Mutating a nanobody against a DUF1330 domain-containing protein

The surface covered by this nanobody lay across two helical stretches of its target, a DUF1330 domain-containing protein from Pseudomonadota. It mixed exposed nonpolar side chains with charged glutamates and lysines.

Target sequence: MPAYMIVEVETTDEALMAEYRKHTPGLVAKFGGKFIVRGGKTRTLEGGWTPPRVVVLEFPSYEAAEKFYESPEYKPVLEMRLKAGKSKAILVDGHSG

Starting nanobody: QVQLVETGGGLVQAGGSLRLSCAASGNLSNILYEGWYRQAPGKQRELVAAIFGNGGTVYADSVQGRFTISRDNAKNAVYLQMNSLTPEDTAVYFCNAALYDASRGGVVQSYWGQGTQVTVSS

Backbone model:
């Protein structure tokens, strides 16, 4: 059953964040994941929620997503993102129906 | 194939310094990063520092300002200069390299050394 990592990103260092983005496809692929939203256009429909940038990753399972996020290979790259901006991230199970 | 060998570990008194070296053999092309991890007894392996292919660096908060990672491309080596050591820095230190594998669509491959013990006495 697929699971999803949803990330909202506010960039404070554009050059560093651009560098971060170069590294994530190969790491996401290592754990069987793929980008399904990668900074696409957003439009606020209600509630005043205006995230500057949204990324959604799909993984083959919740466990695969956890392994990606907690992996030693991702850790140095994650530290780059944390230096380059502010973000909020959650992992959520997919719906089987 | 890439092999990594750590050297420079040992016993040092608190407040002292050590320099770890990681020598790499094999083809180190398409580098994502090279870095250092450490694992204390009963704890999870944790990132210490990494240096990316473009020279950018990241450090764990607990070592920021005390440790410096550097790379010597001519010697195919990565160094960790560790200053102002405390007993909390006692661990096995592992060298790590992550490389893109062009033959597998850029999927990341990871290589690890066997580790070198650092012991900081009070």
């Amino acid at each position: 059953m697929p699971a999803y990592m949803i990330v909202e990103v506010e960039t404070t260092d554009e050059a560093l964040m651009a560098e971060y983005r170069k590294h994530t496809p190969g790491l996401v692929a290592k754990f069987g994941g793929k980008f399904i939203v990668r900074g696409g256009k957003t439009r606020t429909l209600e509630g005043g929620w205006t995230p500057p940038r949204v990324v959604v990753l799909e993984f083959p399972s919740y466990e695969a997503a956890e392994k990606f996020y907690e992996s030693p290979e991702y850790k140095p790259v994650l530290e780059m993102r944390l230096k380059a901006g502010k973000s909020k991230a959650i992992l959520v199970d997919g719906h089987s129906g | 194939q890439v092999q990594l060998v750590e050297t420079g570990g040992g016993l040092v008194q608190a407040g002292g310094s050590l320099r770890l070296s990681c020598a790499a053999s094999g083809n180190l092309s398409n580098i994502l990063y090279e870095g250092w991890y450490r694992q204390a007894p009963g704890k999870q392996r944790e990132l210490v520092a990494a240096i990316f292919g473009n020279g950018g660096t990241v450090y764990a908060d607990s070592v920021q300002g005390r440790f410096t990672i550097s790379r010597d491309n001519a010697k195919n080596a990565v160094y960790l200069q560790m200053n102002s050591l405390t007993p909390e820095d006692t661990a096995v230190y592992f060298c790590n390299a992550a490389l893109y594998d062009a033959s597998r669509g850029g999927v990341v491959q990871s290589y690890w050394g066997q580790g070198t013990q650092v012991t900081v006495s009070s």

One stretch of the target presented Glu19, His23, Gly26, Leu27 and Lys30, and the other Pro72, Glu73, Pro76, Val77, Glu79 and Met80. The binder began with its CDR3 loop mainly against the first, while CDR1, CDR2 and several framework residues gathered around the second or reached between the two. Every structure and binding effect described here was computed by a predictive model, and none was measured. Each mutant was built on and compared with the working design, meaning the best binder up to that point.

1. Y33V+V107K made predicted binding much weaker. The binder's Tyr33 had rested against target Glu73 and Pro76 and hydrogen-bonded to the Pro72 backbone, whereas the shorter valine, with no hydroxyl, reached only Pro76. Binder Lys107 lost the contact that valine had made with target Lys30, possibly through charge repulsion, and its neighbor Val108 came away from target Gly26 and Leu27. The starting nanobody remained the working design.

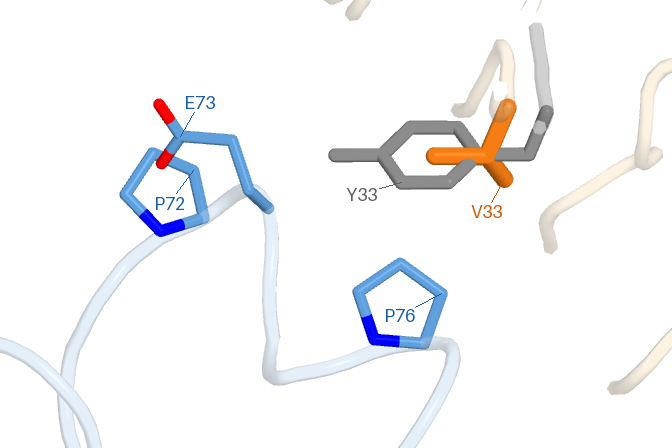
Y33V beside target Pro72, Glu73 and Pro76, with the old side chain gray, the new one orange and target residues blue. Here and below, any dashes link polar atoms that lie close in one sampled model; the text counts only contacts that most of the models share.

2. L32V+N54S+G56F+S110V was predicted to be beneficial. Where glycine had made no steady contact, binder Phe56 lay against target Leu16, Met80 and Lys83, plausibly burying more nonpolar surface. Binder Val110 gave up serine's hydrogen bond to target Glu73 but touched both Glu73 and Lys30. The binder's Ser54 still bonded to target Glu19, and its Val32 kept target His23 while losing Leu27. All four mutations were carried forward.

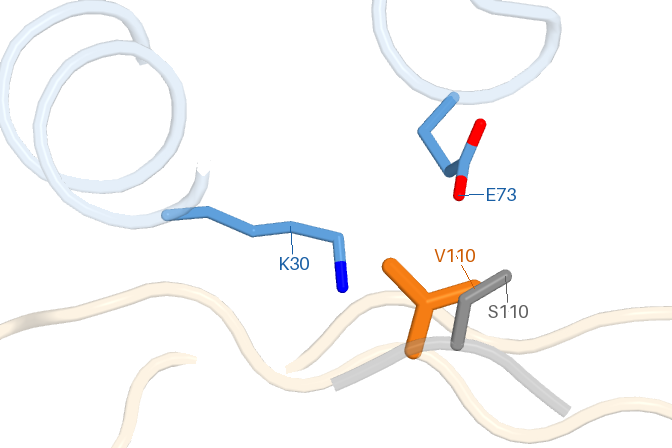
S110V with target Lys30 and Glu73.

3. With V32P+Y33N+Y100F+G106D, the modelled interface deteriorated sharply. The binder could not be placed reliably, so its new contacts were unknown. Asparagine removed the ring that had covered target Glu73, Pro76 and Val77, and phenylalanine lacked the hydroxyl of binder Tyr100, a hydrogen-bond partner of target Lys22 and His23. Proline may also have strained CDR1.

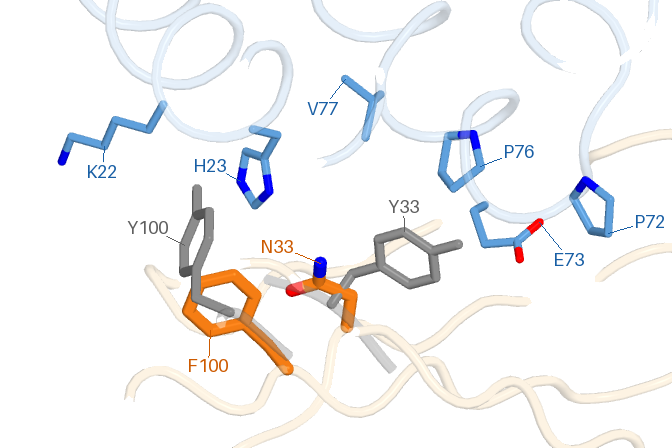
Y33N+Y100F with target residues including Lys22, His23, Glu73 and Pro76.

4. The predicted effect of A98L+R104G was positive. Binder Leu98 reached target Leu27, which alanine had not, a nonpolar pairing that may explain the gain. Position 104 made no lasting contact before or after. Elsewhere, binder Val108 gained contact with target Lys30, while binder Tyr100 let go of target Lys22 and His23. Both mutations joined the working design.

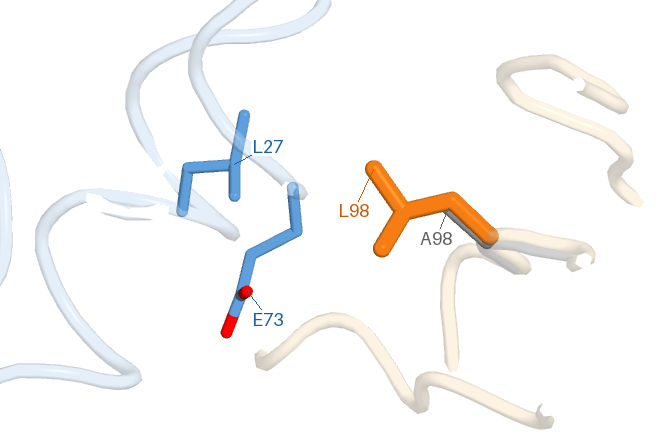
A98L with target Leu27 and Glu73.

5. Y33H+F52Y+F56Y+L98V was predicted to be strongly deleterious, and no dependable binding arrangement emerged. Binder Phe52 had sat among target His23, Pro76, Val77 and Met80, and binder Phe56 against target Leu16, Met80 and Lys83. Added hydroxyls may have suited these largely nonpolar sites poorly, though the smaller residues at 33 and 98 could equally have been responsible.

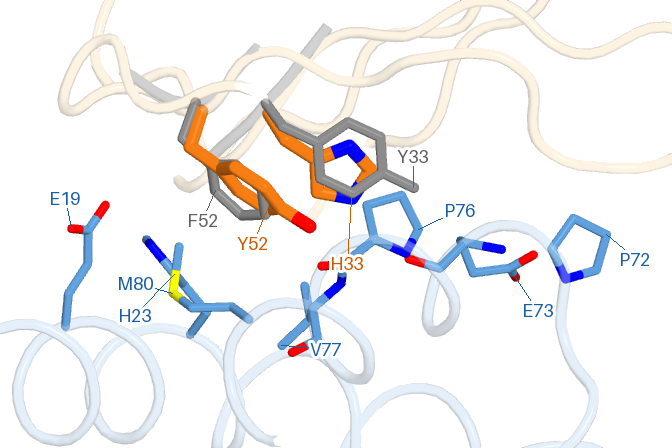
F52Y+Y33H laid onto the earlier design's pose, near target His23, Glu73, Pro76 and Met80.

6. Predicted binding was far weaker for Y33V+F52P+F56Y+V58I. The binder's placement was again uncertain. A likely cost was the removal of its aromatic rings at 33 and 52, both of which had covered target Pro76 and Val77, but the four effects could not be separated.

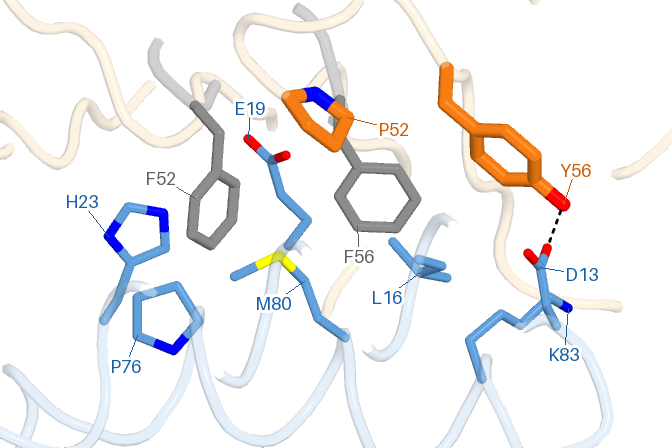
F52P+F56Y with target Leu16, His23, Pro76 and Met80.

7. V32A+A50S+S54F+G106F had a large negative predicted effect. Binder Phe54 traded a hydrogen bond to target Glu19 for packing against Leu16, Glu19 and Met80, and binder Phe106 met target Pro25. The binder's Ser50 stayed on target Pro76, but its Ala32 only grazed target His23, and its Val108 lost target Leu27 and the backbone hydrogen bond to Gly26. Added packing in one place had come with losses in others.

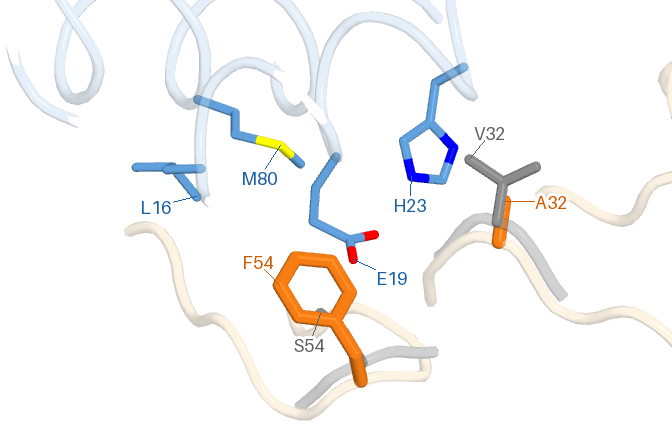
S54F+V32A with target Leu16, Glu19, His23 and Met80.

8. V32T+V107L was predicted to be neutral. Threonine, similar in shape to valine, preserved the contact with target His23, while binder Leu107 left target Lys30 and merely brushed Ala29. The backbone hydrogen bond between binder Val108 and target Gly26 also disappeared, suggesting that its loss alone need not be costly. Neither mutation was kept.

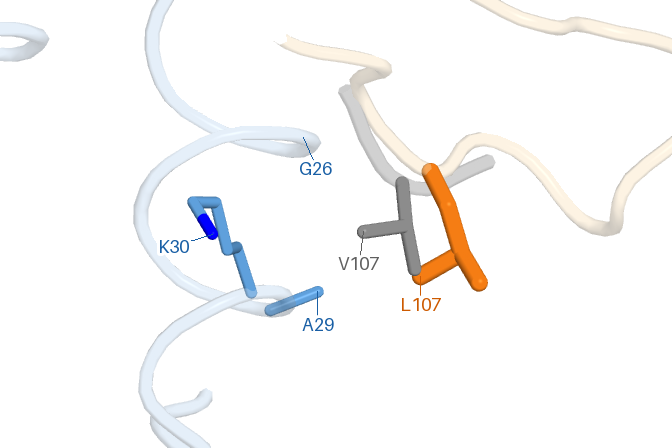
V107L with target Gly26, Ala29 and Lys30.

9. After I31L+V32I+Y33I+F56I, the modelled interface deteriorated greatly. The binder shifted, leaving its positions 31 to 33 without steady contact, and its Ile56 met target Glu19 instead of Leu16, Met80 and Lys83. New contacts arose around target Glu79, Met80 and Lys83, but binder Leu98 lost target Leu27. Branched nonpolar side chains seemed poor substitutes for the flat rings.

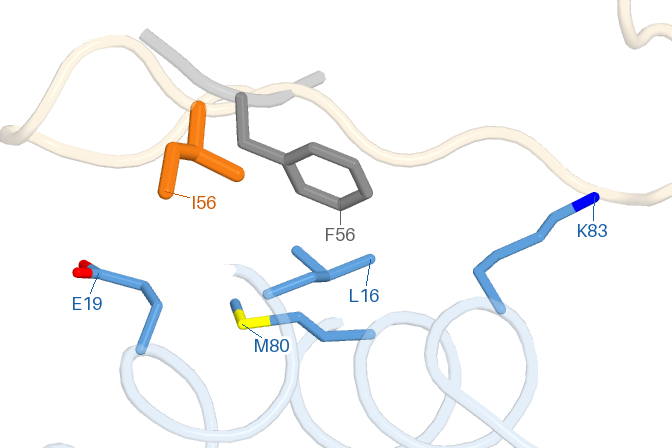
F56I with target Leu16, Glu19, Met80 and Lys83.

10. Y33F+F52M+S54N+F56G gave much weaker predicted binding, with no trustworthy model of the complex. Binder positions 54 and 56 reverted to their starting residues, removing the ring over target Leu16 and Met80. The ring at 52 and the hydroxyl at 33, the likely hydrogen-bond donor to the target's Glu73 backbone, went at the same time.

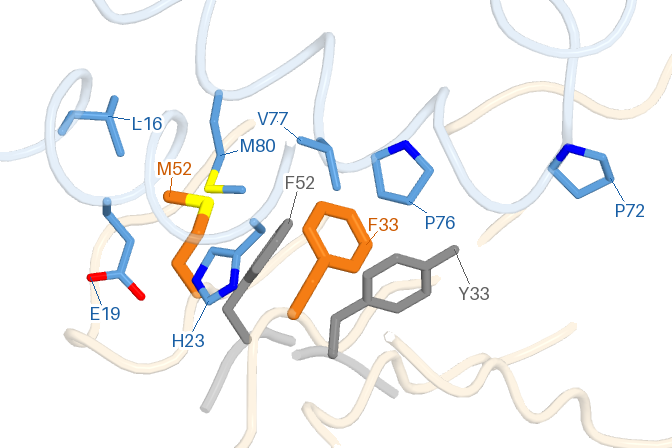
F52M+Y33F with target His23, Pro76, Val77 and Met80.

11. For G53S+V58I+Y100R+D101G, predicted binding was stronger. Binder Ile58, one carbon larger than valine, kept target Glu79 and also reached Lys83, whose long side chain offers nonpolar surface despite its charge. Binder Arg100 only skimmed target His23, and positions 53 and 101 stayed out of steady contact, so any contribution from them was probably indirect. Binder Val107 gained target Ala29, while binder Val110 eased off target Lys30. This mutant became the working design.

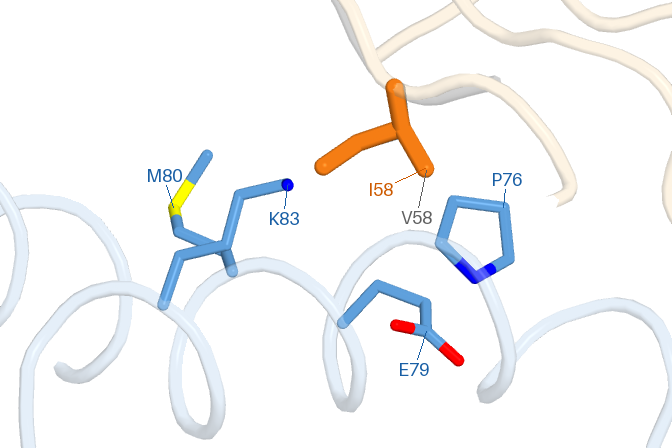
V58I with target Pro76, Glu79, Met80 and Lys83.

12. F56K+I58V+G104R+V110S was predicted to be deleterious. Binder Lys56 held on to target Leu16 but not Met80, and binder Val58 touched target Pro76 and Glu79 but not Lys83. Hydrogen bonds appeared from binder Ser110 to target Glu73 and from the binder's Thr57 backbone to target Lys83, yet apparently did not repay the lost packing.

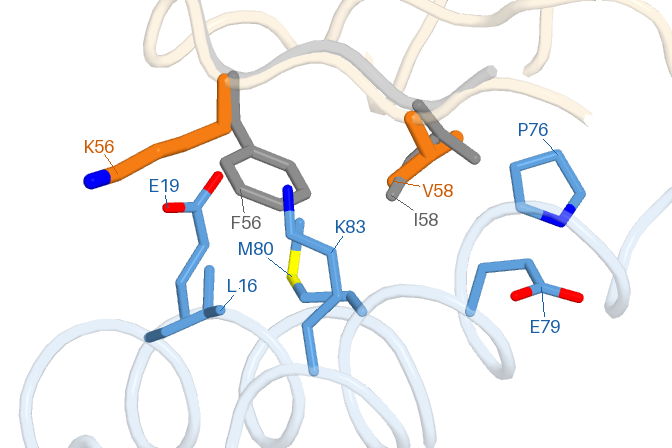
I58V+F56K with target Leu16, Glu79, Met80 and Lys83.

13. The predicted effect of Y33H+I58M was strongly negative. Binder His33 still hydrogen-bonded to the target's Glu73 backbone but lost tyrosine's packing against Glu73, Pro76 and Val77, which suggested that the bond alone was not enough. However, binder Met58 also exchanged target Lys83 for Pro76, and CDR3 loosened at target Gly26 and Ala29.

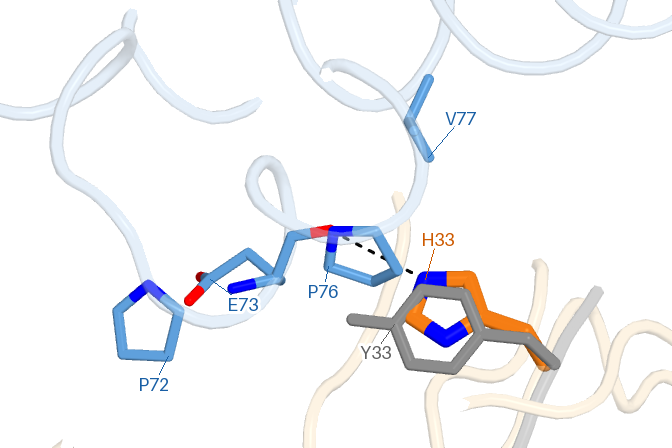
Y33H with target Pro72, Glu73, Pro76 and Val77.

14. V32I+L98V+G105R+V108L weakened predicted binding severely. The shorter binder Val98 no longer reached target Leu27, and binder Leu108 lost target Lys30 along with the backbone bond to Gly26. Binder Ile32 kept target His23, while binder Arg105 found no steady partner. The changes pointed to a poorer fit of CDR3 against the helix.

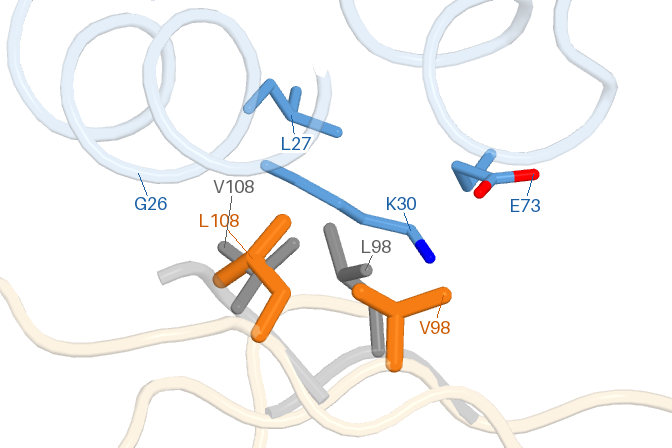
V108L+L98V with target Gly26, Leu27, Lys30 and Glu73.

15. Y33K+F56D+L98H+V108I was predicted to be highly deleterious. The binder moved to a different site, where its Lys33 formed salt bridges with target Glu66 and Glu70, and its Asp56 paired with target Lys67 while sitting near the like-charged Glu63. Charges in place of aromatic rings probably no longer matched the original nonpolar patches.

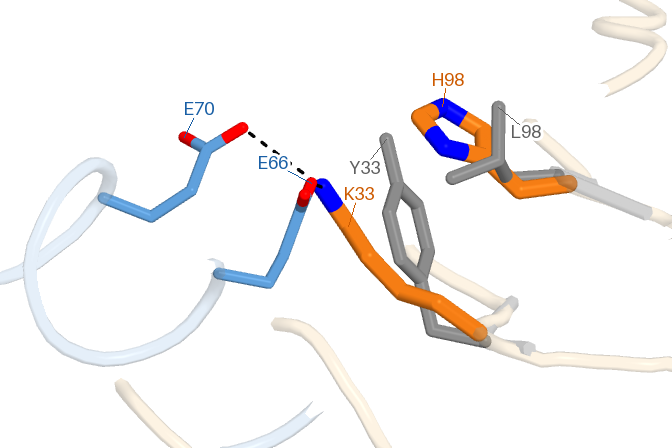
Y33K+L98H near target Glu66 and Glu70, with the old binder laid onto the new pose.

16. Much weaker predicted binding followed V32K+S54Y+L98H+V107Y. The complex was too uncertain for new contacts to be read. Bulkier residues replaced compact ones facing target His23, Glu19, Ala29 and Lys30, and a polar ring replaced the leucine on target Leu27, so crowding and lost nonpolar contact were both possible causes.

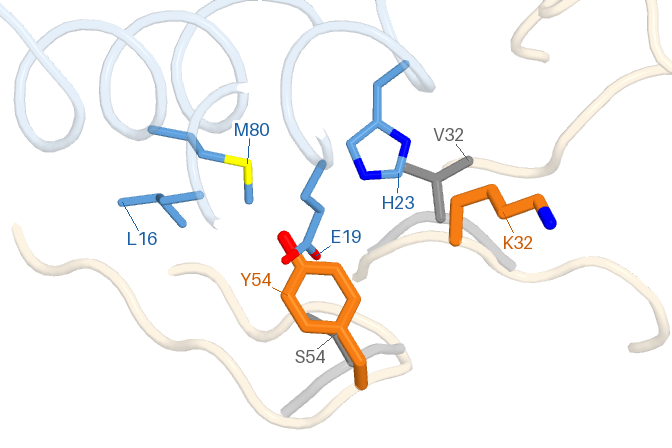
S54Y+V32K laid onto the earlier design's pose, near target Leu16, Glu19, His23 and Met80.

17. With F52L+I58V+V108T+V110G, the modelled interface deteriorated markedly. Binder Leu52 retained only target Met80, where phenylalanine had also spanned His23, Pro76 and Val77. Binder Val58 lost target Lys83, and binder Gly110 made scant contact. New hydrogen bonds, from binder Thr108 to the target's Gly26 and Leu27 backbone and from binder Ser53 to target Glu19, evidently did not compensate.

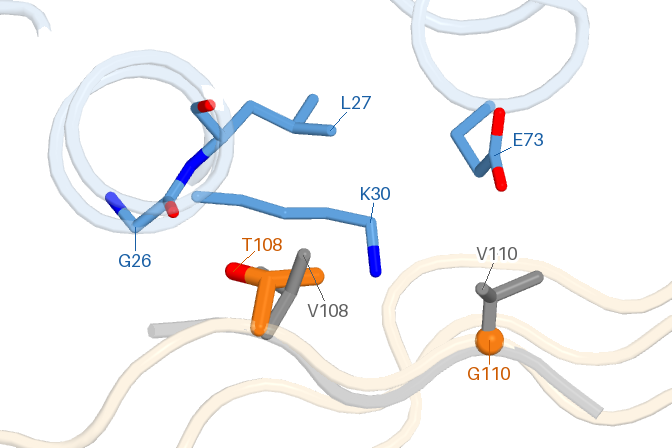
V108T+V110G with target Gly26, Leu27, Lys30 and Glu73.

18. V32S+S54Y+F56L+L98I had a negative predicted effect. Binder Ser32 and Tyr54 both hydrogen-bonded to target His23, but the bond to Glu19 was gone. Binder Leu56 kept target Met80 without Leu16, and binder Ile98 lay against target Glu73 instead of Leu27. Uncovering the two target leucines may have outweighed the polar gains, and the working design stood.

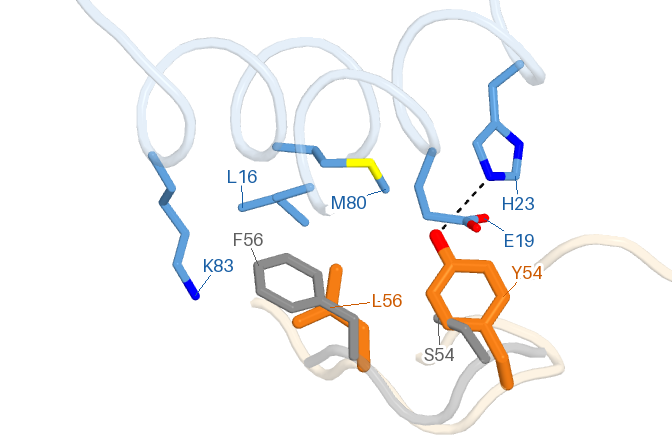
F56L+S54Y with target Leu16, Glu19, His23 and Met80.

The best design overall was mutant 11, whose modelled interface was confident and whose predicted binding was much stronger than at the start. It carried L32V+G53S+N54S+G56F+V58I+A98L+Y100R+D101G+R104G+S110V.

Final nanobody: QVQLVETGGGLVQAGGSLRLSCAASGNLSNIVYEGWYRQAPGKQRELVAAIFSSGFTIYADSVQGRFTISRDNAKNAVYLQMNSLTPEDTAVYFCNALLRGASGGGVVQVYWGQGTQVTVSS

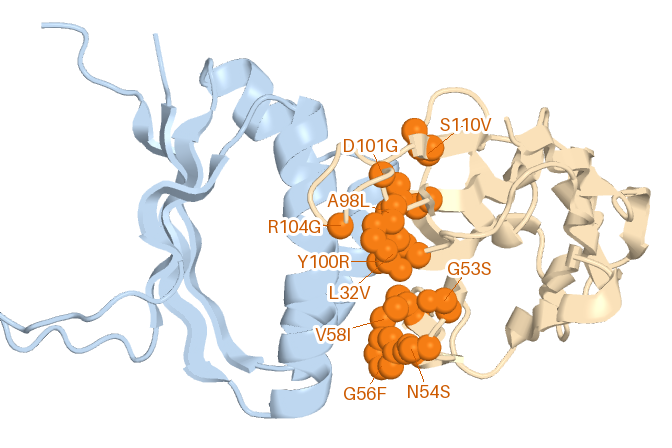
The whole final complex, with the target pale blue, the binder pale orange and side chains that differ from the start as orange spheres.

Because mutations always came in groups, the preferences of single positions remained inferences. The predictions favored an aromatic center on the binder: Tyr33 covering target Pro76 and Val77 while bonding to the Glu73 backbone, and Phe52 bridging the helices from target His23 to Met80. Every mutant that replaced either fared far worse. The binder's Tyr37, Leu47, Ala50 and Trp112 supported this center around target Pro72 and Pro76.

Farther out, the predictions favored nonpolar binder side chains long enough to reach their partners: Phe56 on target Leu16 and Met80, Ile58 on target Glu79 and Lys83, and Leu98 on target Leu27. Compact binder residues suited the rest, with valine or threonine at 32 by target His23, Ser54 bonding to target Glu19, and Val108 against target Gly26, Leu27 and Lys30. The predictions disfavored shrinking the central rings, placing charges on the nonpolar patches, and giving up packing in exchange for extra hydrogen bonds.